# Designing a minibinder against a Nif11-like leader peptide

The target, a Nif11-like leader peptide family natural product from Cyanophyceae: MSKENALDFLKQAADNSTLSEQVKEADEKTKIVDLAKQHGFEFSEDDMKKAIPAIKEQPGFFGELAKAVLELFAPAHDDYPATGVQPFTGELGRKH

The starting design, a 94-residue minibinder: SNKRTLEKIIKILRMMYDYIKKSIEEDKDESEKAKRRRERKRRTLKKIEEFRNELKERIKKGEYNLSPAELEEYKMRNLLLFFLLIIFLMEDNN

Modelled complex:
Amino acid sequence: MSKENALDFLKQAADNSTLSEQVKEADEKTKIVDLAKQHGFEFSEDDMKKAIPAIKEQPGFFGELAKAVLELFAPAHDDYPATGVQPFTGELGRKH
Amino acid sequence: SNKRTLEKIIKILRMMYDYIKKSIEEDKDESEKAKRRRERKRRTLKKIEEFRNELKERIKKGEYNLSPAELEEYKMRNLLLFFLLIIFLMEDNN
Repeated sequence: MSKENALDFLKQAADNSTLSEQVKEADEKTKIVDLAKQHGFEFSEDDMKKAIPAIKEQPGFFGELAKAVLELFAPAHDDYPATGVQPFTGELGRKH
Repeated sequence: SNKRTLEKIIKILRMMYDYIKKSIEEDKDESEKAKRRRERKRRTLKKIEEFRNELKERIKKGEYNLSPAELEEYKMRNLLLFFLLIIFLMEDNN
């Protein structure tokens, strides 16, 4: 189980018309993972998420698309916090 | 926030929709193989549109109270469509 297996599956689907056709007929996420397993590519849904950074390295449209998809799964503070400073400095008496 | 997440998903769905629609329009091949290829892309466009409409209705109604599991389900539907789009791209370049 690894993100590399998910990437290898995408490469094989691109080169194997029988596999490509089967994937395109699948309508559910679980069927894609199960189909990949039947062809010797063991990966989980989490491995699919972990594969996105490698796709993000692509230039142009697909790089931009992969960045947007990756941001869906990022924790709230996945980026380095700007300064770690609150919206106001030194004042803790806010009503909110 | 959940609303912001839904808006991000909608934006991604539009990017994928526009790409697939253009791919169909630019594919002038009249072989049976190409007709099936375009048909599969059209079915994918329909799924994208239905998903986008579902999310837009939630935003319109102010229904952002999704459980973490429900929100994850939407993110995974989006990721599935993204993987399918990658396969279409790789197929187009063969």

The site is largely helical. Its hydrophobic surface includes target Leu10, Met48, Ile55, Phe62, Leu65, Val69 and Leu72, bordered by charged residues such as Glu21, Lys24, Glu25 and Lys49. The binder's third helix makes most of the contacts, flanked by its first and second. All structures and binding effects here are computed rather than measured.

## Candidate 1

Q: What does Glu72Arg, in the binder's third helix, do?

A: Predicted affinity falls. Glu72 forms a salt bridge with target Lys49, whereas the arginine variant cannot be placed reliably on the target. Losing that charge pairing is a plausible cause.

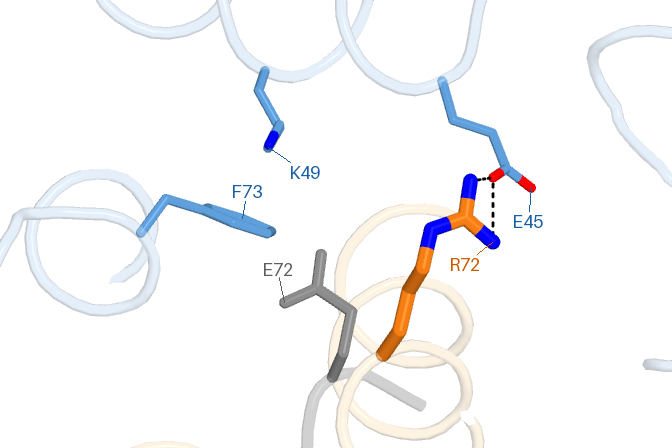
Glu72Arg near target Glu45, Lys49 and Phe73, with the old side chain gray, the new one orange and target residues blue. Only one of the repeated predictions is pictured each time, with dashes for its possible hydrogen bonds; only those that persist from model to model count as bonds in the text.

## Candidate 2

Q: How does Asn78Asp, in the same helix, fare?

A: It is predicted to bind much more weakly. Asn78 rests against target Leu72, and with aspartate the binding position becomes uncertain. A charge may be costly beside this hydrophobic residue.

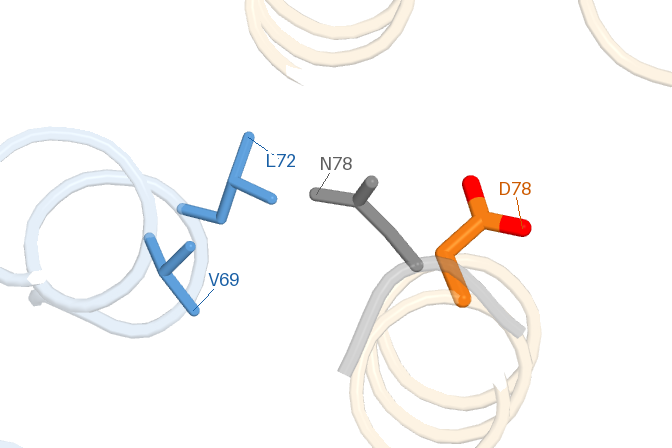
Asn78Asp, laid onto the earlier design's pose, near target Val69 and Leu72.

## Candidate 3

Q: What follows from Arg43Asn in the second helix?

A: Predicted affinity is about the same. The salt bridge to target Glu25 disappears, and asparagine finds no lasting partner. New contacts may compensate, including a salt bridge from binder Arg77 to target Glu28.

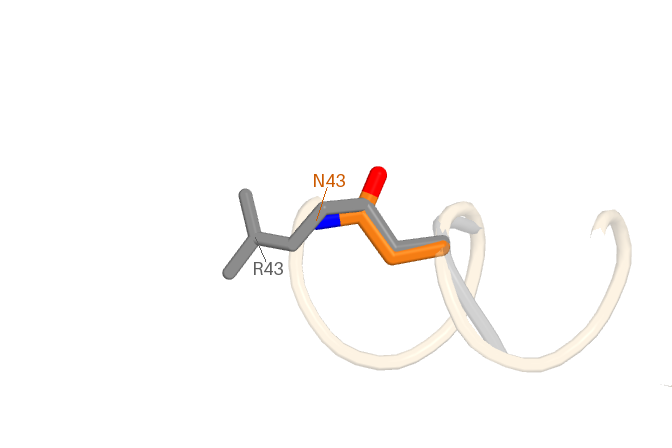
Arg43Asn, with the old binder laid onto the new pose and no target residue close enough to draw.

## Candidate 4

Q: And Arg40Lys, one turn away?

A: Predicted binding hardly changes. Like arginine, lysine pairs with target Glu21 but also sits close to the positive target Lys24, so attraction and repulsion probably both persist.

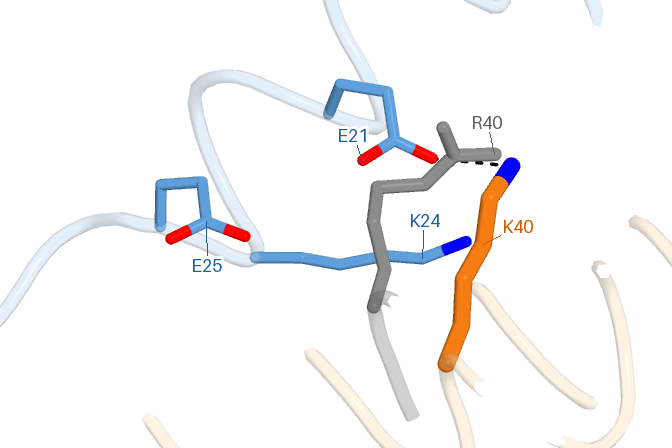
Arg40Lys near target Glu21, Lys24 and Glu25.

## Candidate 5

Q: What is the effect of Leu80Gln in the third helix?

A: The design is predicted to bind much more tightly and becomes the running best. Leucine lies against target Glu28, Lys29 and Ile32. Glutamine still touches Ile32 and hydrogen-bonds to its backbone, while binder Lys47 gains a bond to the backbone of target Ala26. An amide seems well suited to the polar backbone groups here.

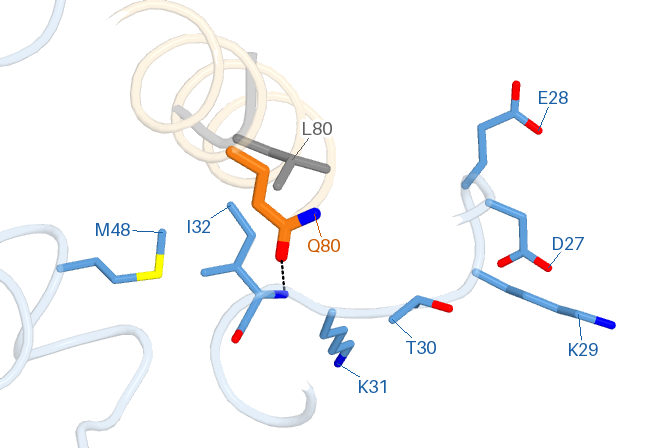
Leu80Gln beside target Asp27 through Ile32, and Met48.

## Candidate 6

Q: How does Gln80Ile compare?

A: Predicted affinity falls sharply. Isoleucine only grazes target Ile32 and Met48, and its side chain cannot hydrogen-bond. Binder Arg43 also loses its salt bridge to target Glu25. With leucine likewise scoring poorly, the backbone bond looks important.

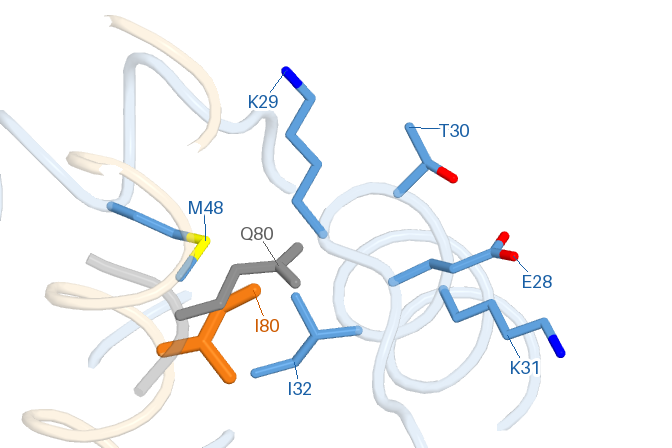
Gln80Ile beside target Glu28 through Ile32, and Met48.

## Candidate 7

Q: What does Phe82Trp, in the third helix, bring?

A: It is expected to be a weaker binder. Phenylalanine nestles among target Ile55, Leu65, Ala66 and Val69. Tryptophan keeps these neighbors and reaches Ile52 too, but its larger ring may crowd the pocket.

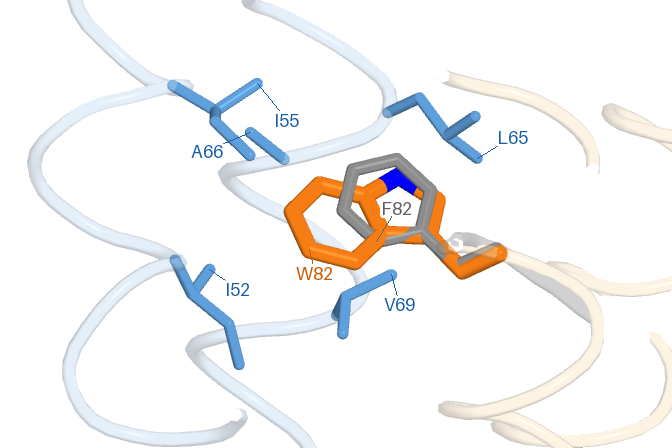
Phe82Trp among target Ile52, Ile55, Leu65, Ala66 and Val69.

## Candidate 8

Q: What happens with Lys8Asn in the first helix and Glu72Val in the third?

A: Predicted affinity is lower. Binder position 8 only brushes the target with either residue, while valine gives up the salt bridge to target Lys49. That loss echoes candidate 1, although the two edits cannot be separated here.

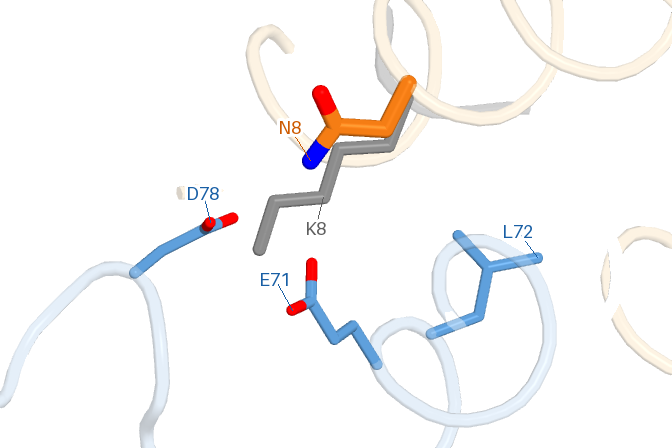
Lys8Asn near target Glu71, Leu72 and Asp78.

## Candidate 9

Q: Where does Phe82Val leave the design?

A: It is about level by the score. Valine keeps target Leu65 and Val69 but no longer reaches Ile55 or Ala66. Binder Leu85 and Leu89 gain contact with target Phe61, perhaps compensating. The pocket seems to tolerate a smaller residue more readily than a larger one.

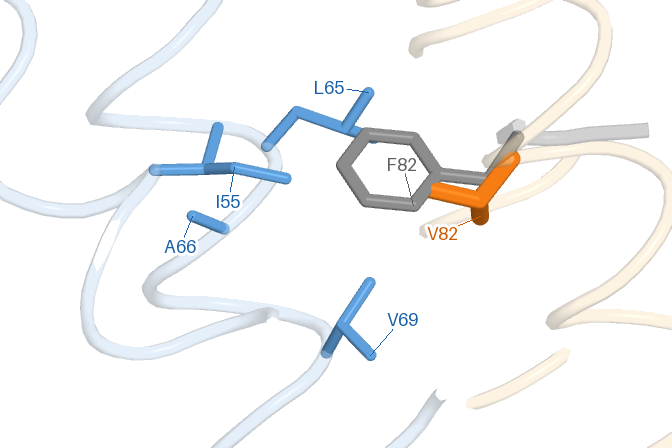
Phe82Val among target Ile55, Leu65, Ala66 and Val69.

## Candidate 10

Q: What comes of Arg40His in the second helix?

A: Predicted affinity rises, making this the running best. Histidine lies against target Lys24 and Glu25 and, being mostly neutral, probably relieves the repulsion from Lys24 that arginine and lysine both face. Binder Arg36 now pairs with target Glu21, and binder Gln80 bonds to the backbone of target Thr30, though the Arg43 salt bridge is lost.

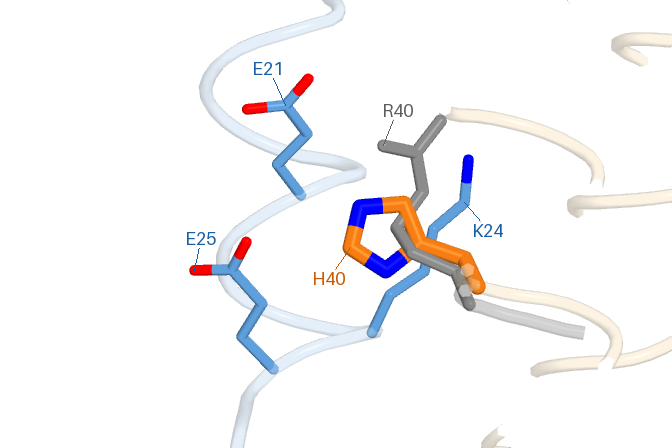
Arg40His near target Glu21, Lys24 and Glu25.

## Candidate 11

Q: How does Ile9Met, in the first helix, perform?

A: Predicted binding is essentially unchanged. Both side chains rest on target Leu72, which appears to accept either hydrophobic shape.

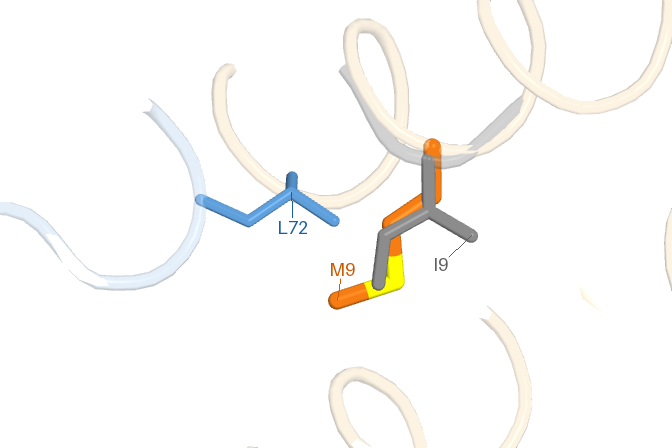
Ile9Met beside target Leu72.

## Candidate 12

Q: What about Thr5Val, a turn earlier?

A: Predicted affinity stays much the same. Threonine skims target Leu72, and the similarly sized valine skims Leu72 and His77. Contacts this light probably contribute little.

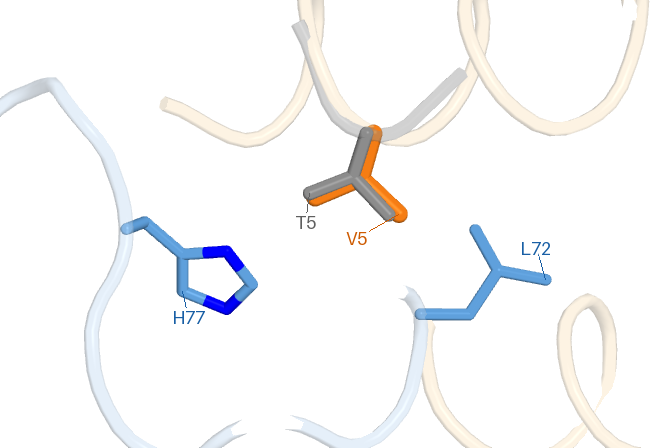
Thr5Val near target Leu72 and His77.

## Candidate 13

Q: What do Leu84Ile and Leu89Met do together in the third helix?

A: The pair is predicted to bind more tightly and is carried forward. Leu84 presses on target Lys24, whereas isoleucine only brushes Val23 and Lys24. Methionine keeps position 89 against target Phe62. Elsewhere, binder Tyr19 gains contact with Phe62, His40 with Glu21, and Lys47 with the Lys24 backbone, while Ile87 and Asn94 lose contacts. The contacts offer no clear explanation, and neither edit can be credited alone.

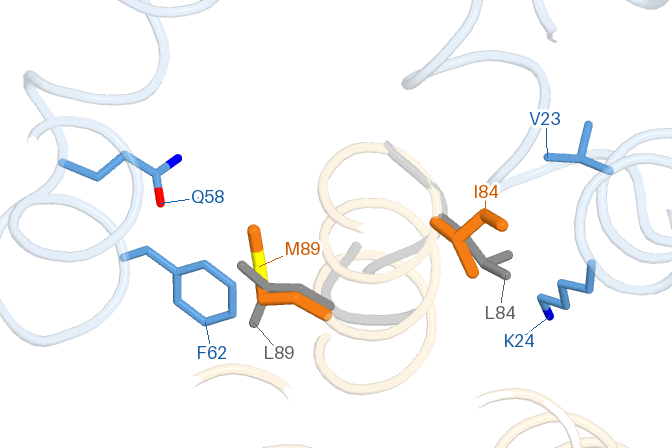
Leu84Ile and Leu89Met near target Val23, Lys24, Gln58 and Phe62.

## Candidate 14

Q: What results from Tyr64Val in a loop and Glu91Tyr in the third helix?

A: The design is inferior by the score. Binder position 64 has no stable target contact either way. Glu91 touches target Ala14, hydrogen-bonds to Ser20 and forms a salt bridge with Lys24, while tyrosine merely rests on Ala14 and Ser17. The lost polar bonds are a likely cause, though Tyr64Val may contribute.

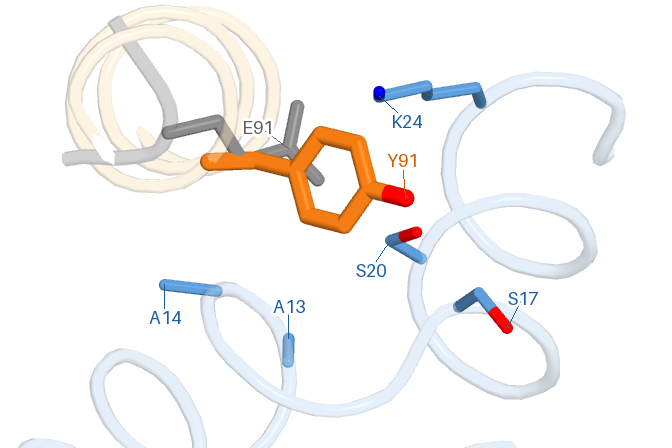
Glu91Tyr near target Ala13, Ala14, Ser17, Ser20 and Lys24.

## Candidate 15

Q: What does the loop edit Glu30Lys do?

A: Predicted affinity holds about steady. Neither residue keeps contact with the target, which is probably why the charge reversal matters little.

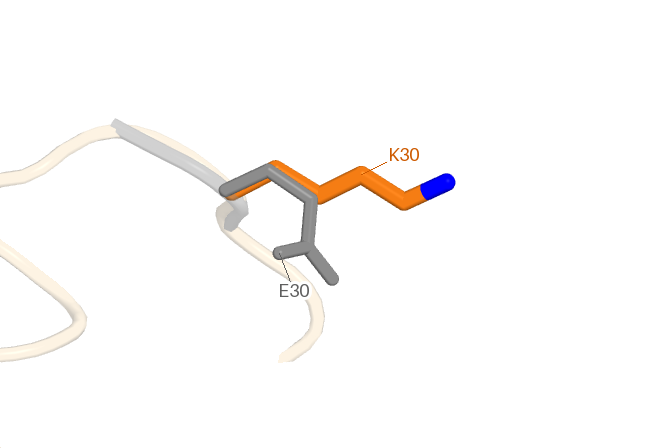
Glu30Lys, with no target residue close enough to draw.

## Candidate 16

Q: How does Glu91Met fare?

A: It is predicted to bind more weakly. Methionine touches target Ala14 and Lys24 but replaces neither the Ser20 hydrogen bond nor the Lys24 salt bridge. This single edit supports the inference that glutamate's polar bonds matter.

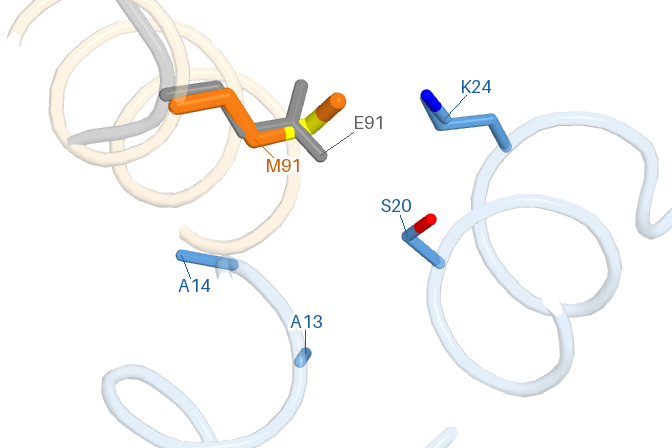
Glu91Met near target Ala13, Ala14, Ser20 and Lys24.

## The overall best

Candidate 13 is the overall best, carrying Leu80Gln, Arg40His, Leu84Ile and Leu89Met. Its interface is modelled with confidence, and its predicted affinity is much higher than that of the starting design.

The final sequence: SNKRTLEKIIKILRMMYDYIKKSIEEDKDESEKAKRRREHKRRTLKKIEEFRNELKERIKKGEYNLSPAELEEYKMRNLQLFFILIIFMMEDNN

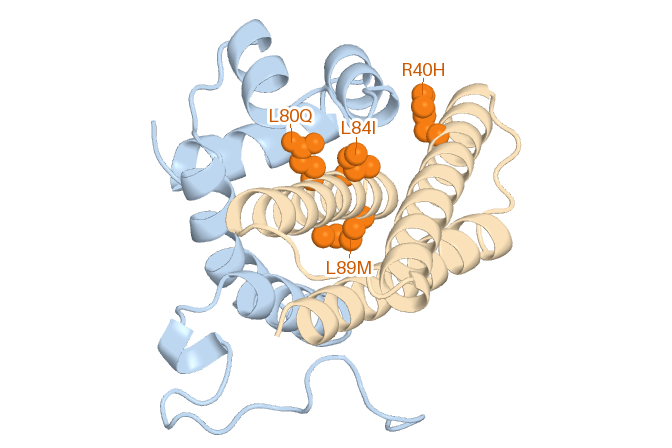
The final complex, with the target pale blue, the binder pale orange and side chains that differ from the start as orange spheres.

## What this target wants

The predictions favor a hydrophobic face ringed by matched polar groups. Binder Leu79, Phe82, Phe83, Ile86, Ile87 and Met90 cover the target surface around Leu10, Met48, Ile55 and Val69. Binder Ile12, Met15, Met16 and Tyr19 extend that cover over target Phe61, Phe62, Leu65 and Leu72. Of these binder positions only 82 is tested, and it accepts phenylalanine or valine.

Around this face, the predictions favor glutamine at binder position 80 for the target backbone at Thr30 and Ile32, histidine at 40 beside target Lys24 and Glu25, and glutamates at 72 and 91 for target Lys49 and Lys24. Ile84 and Met89 are favored as a pair, while the tested edits at 5, 9, 30 and 43 make little difference.

They argue against leucine or isoleucine at binder position 80, aspartate at 78, tryptophan at 82, a full positive charge at 40, and giving up either glutamate.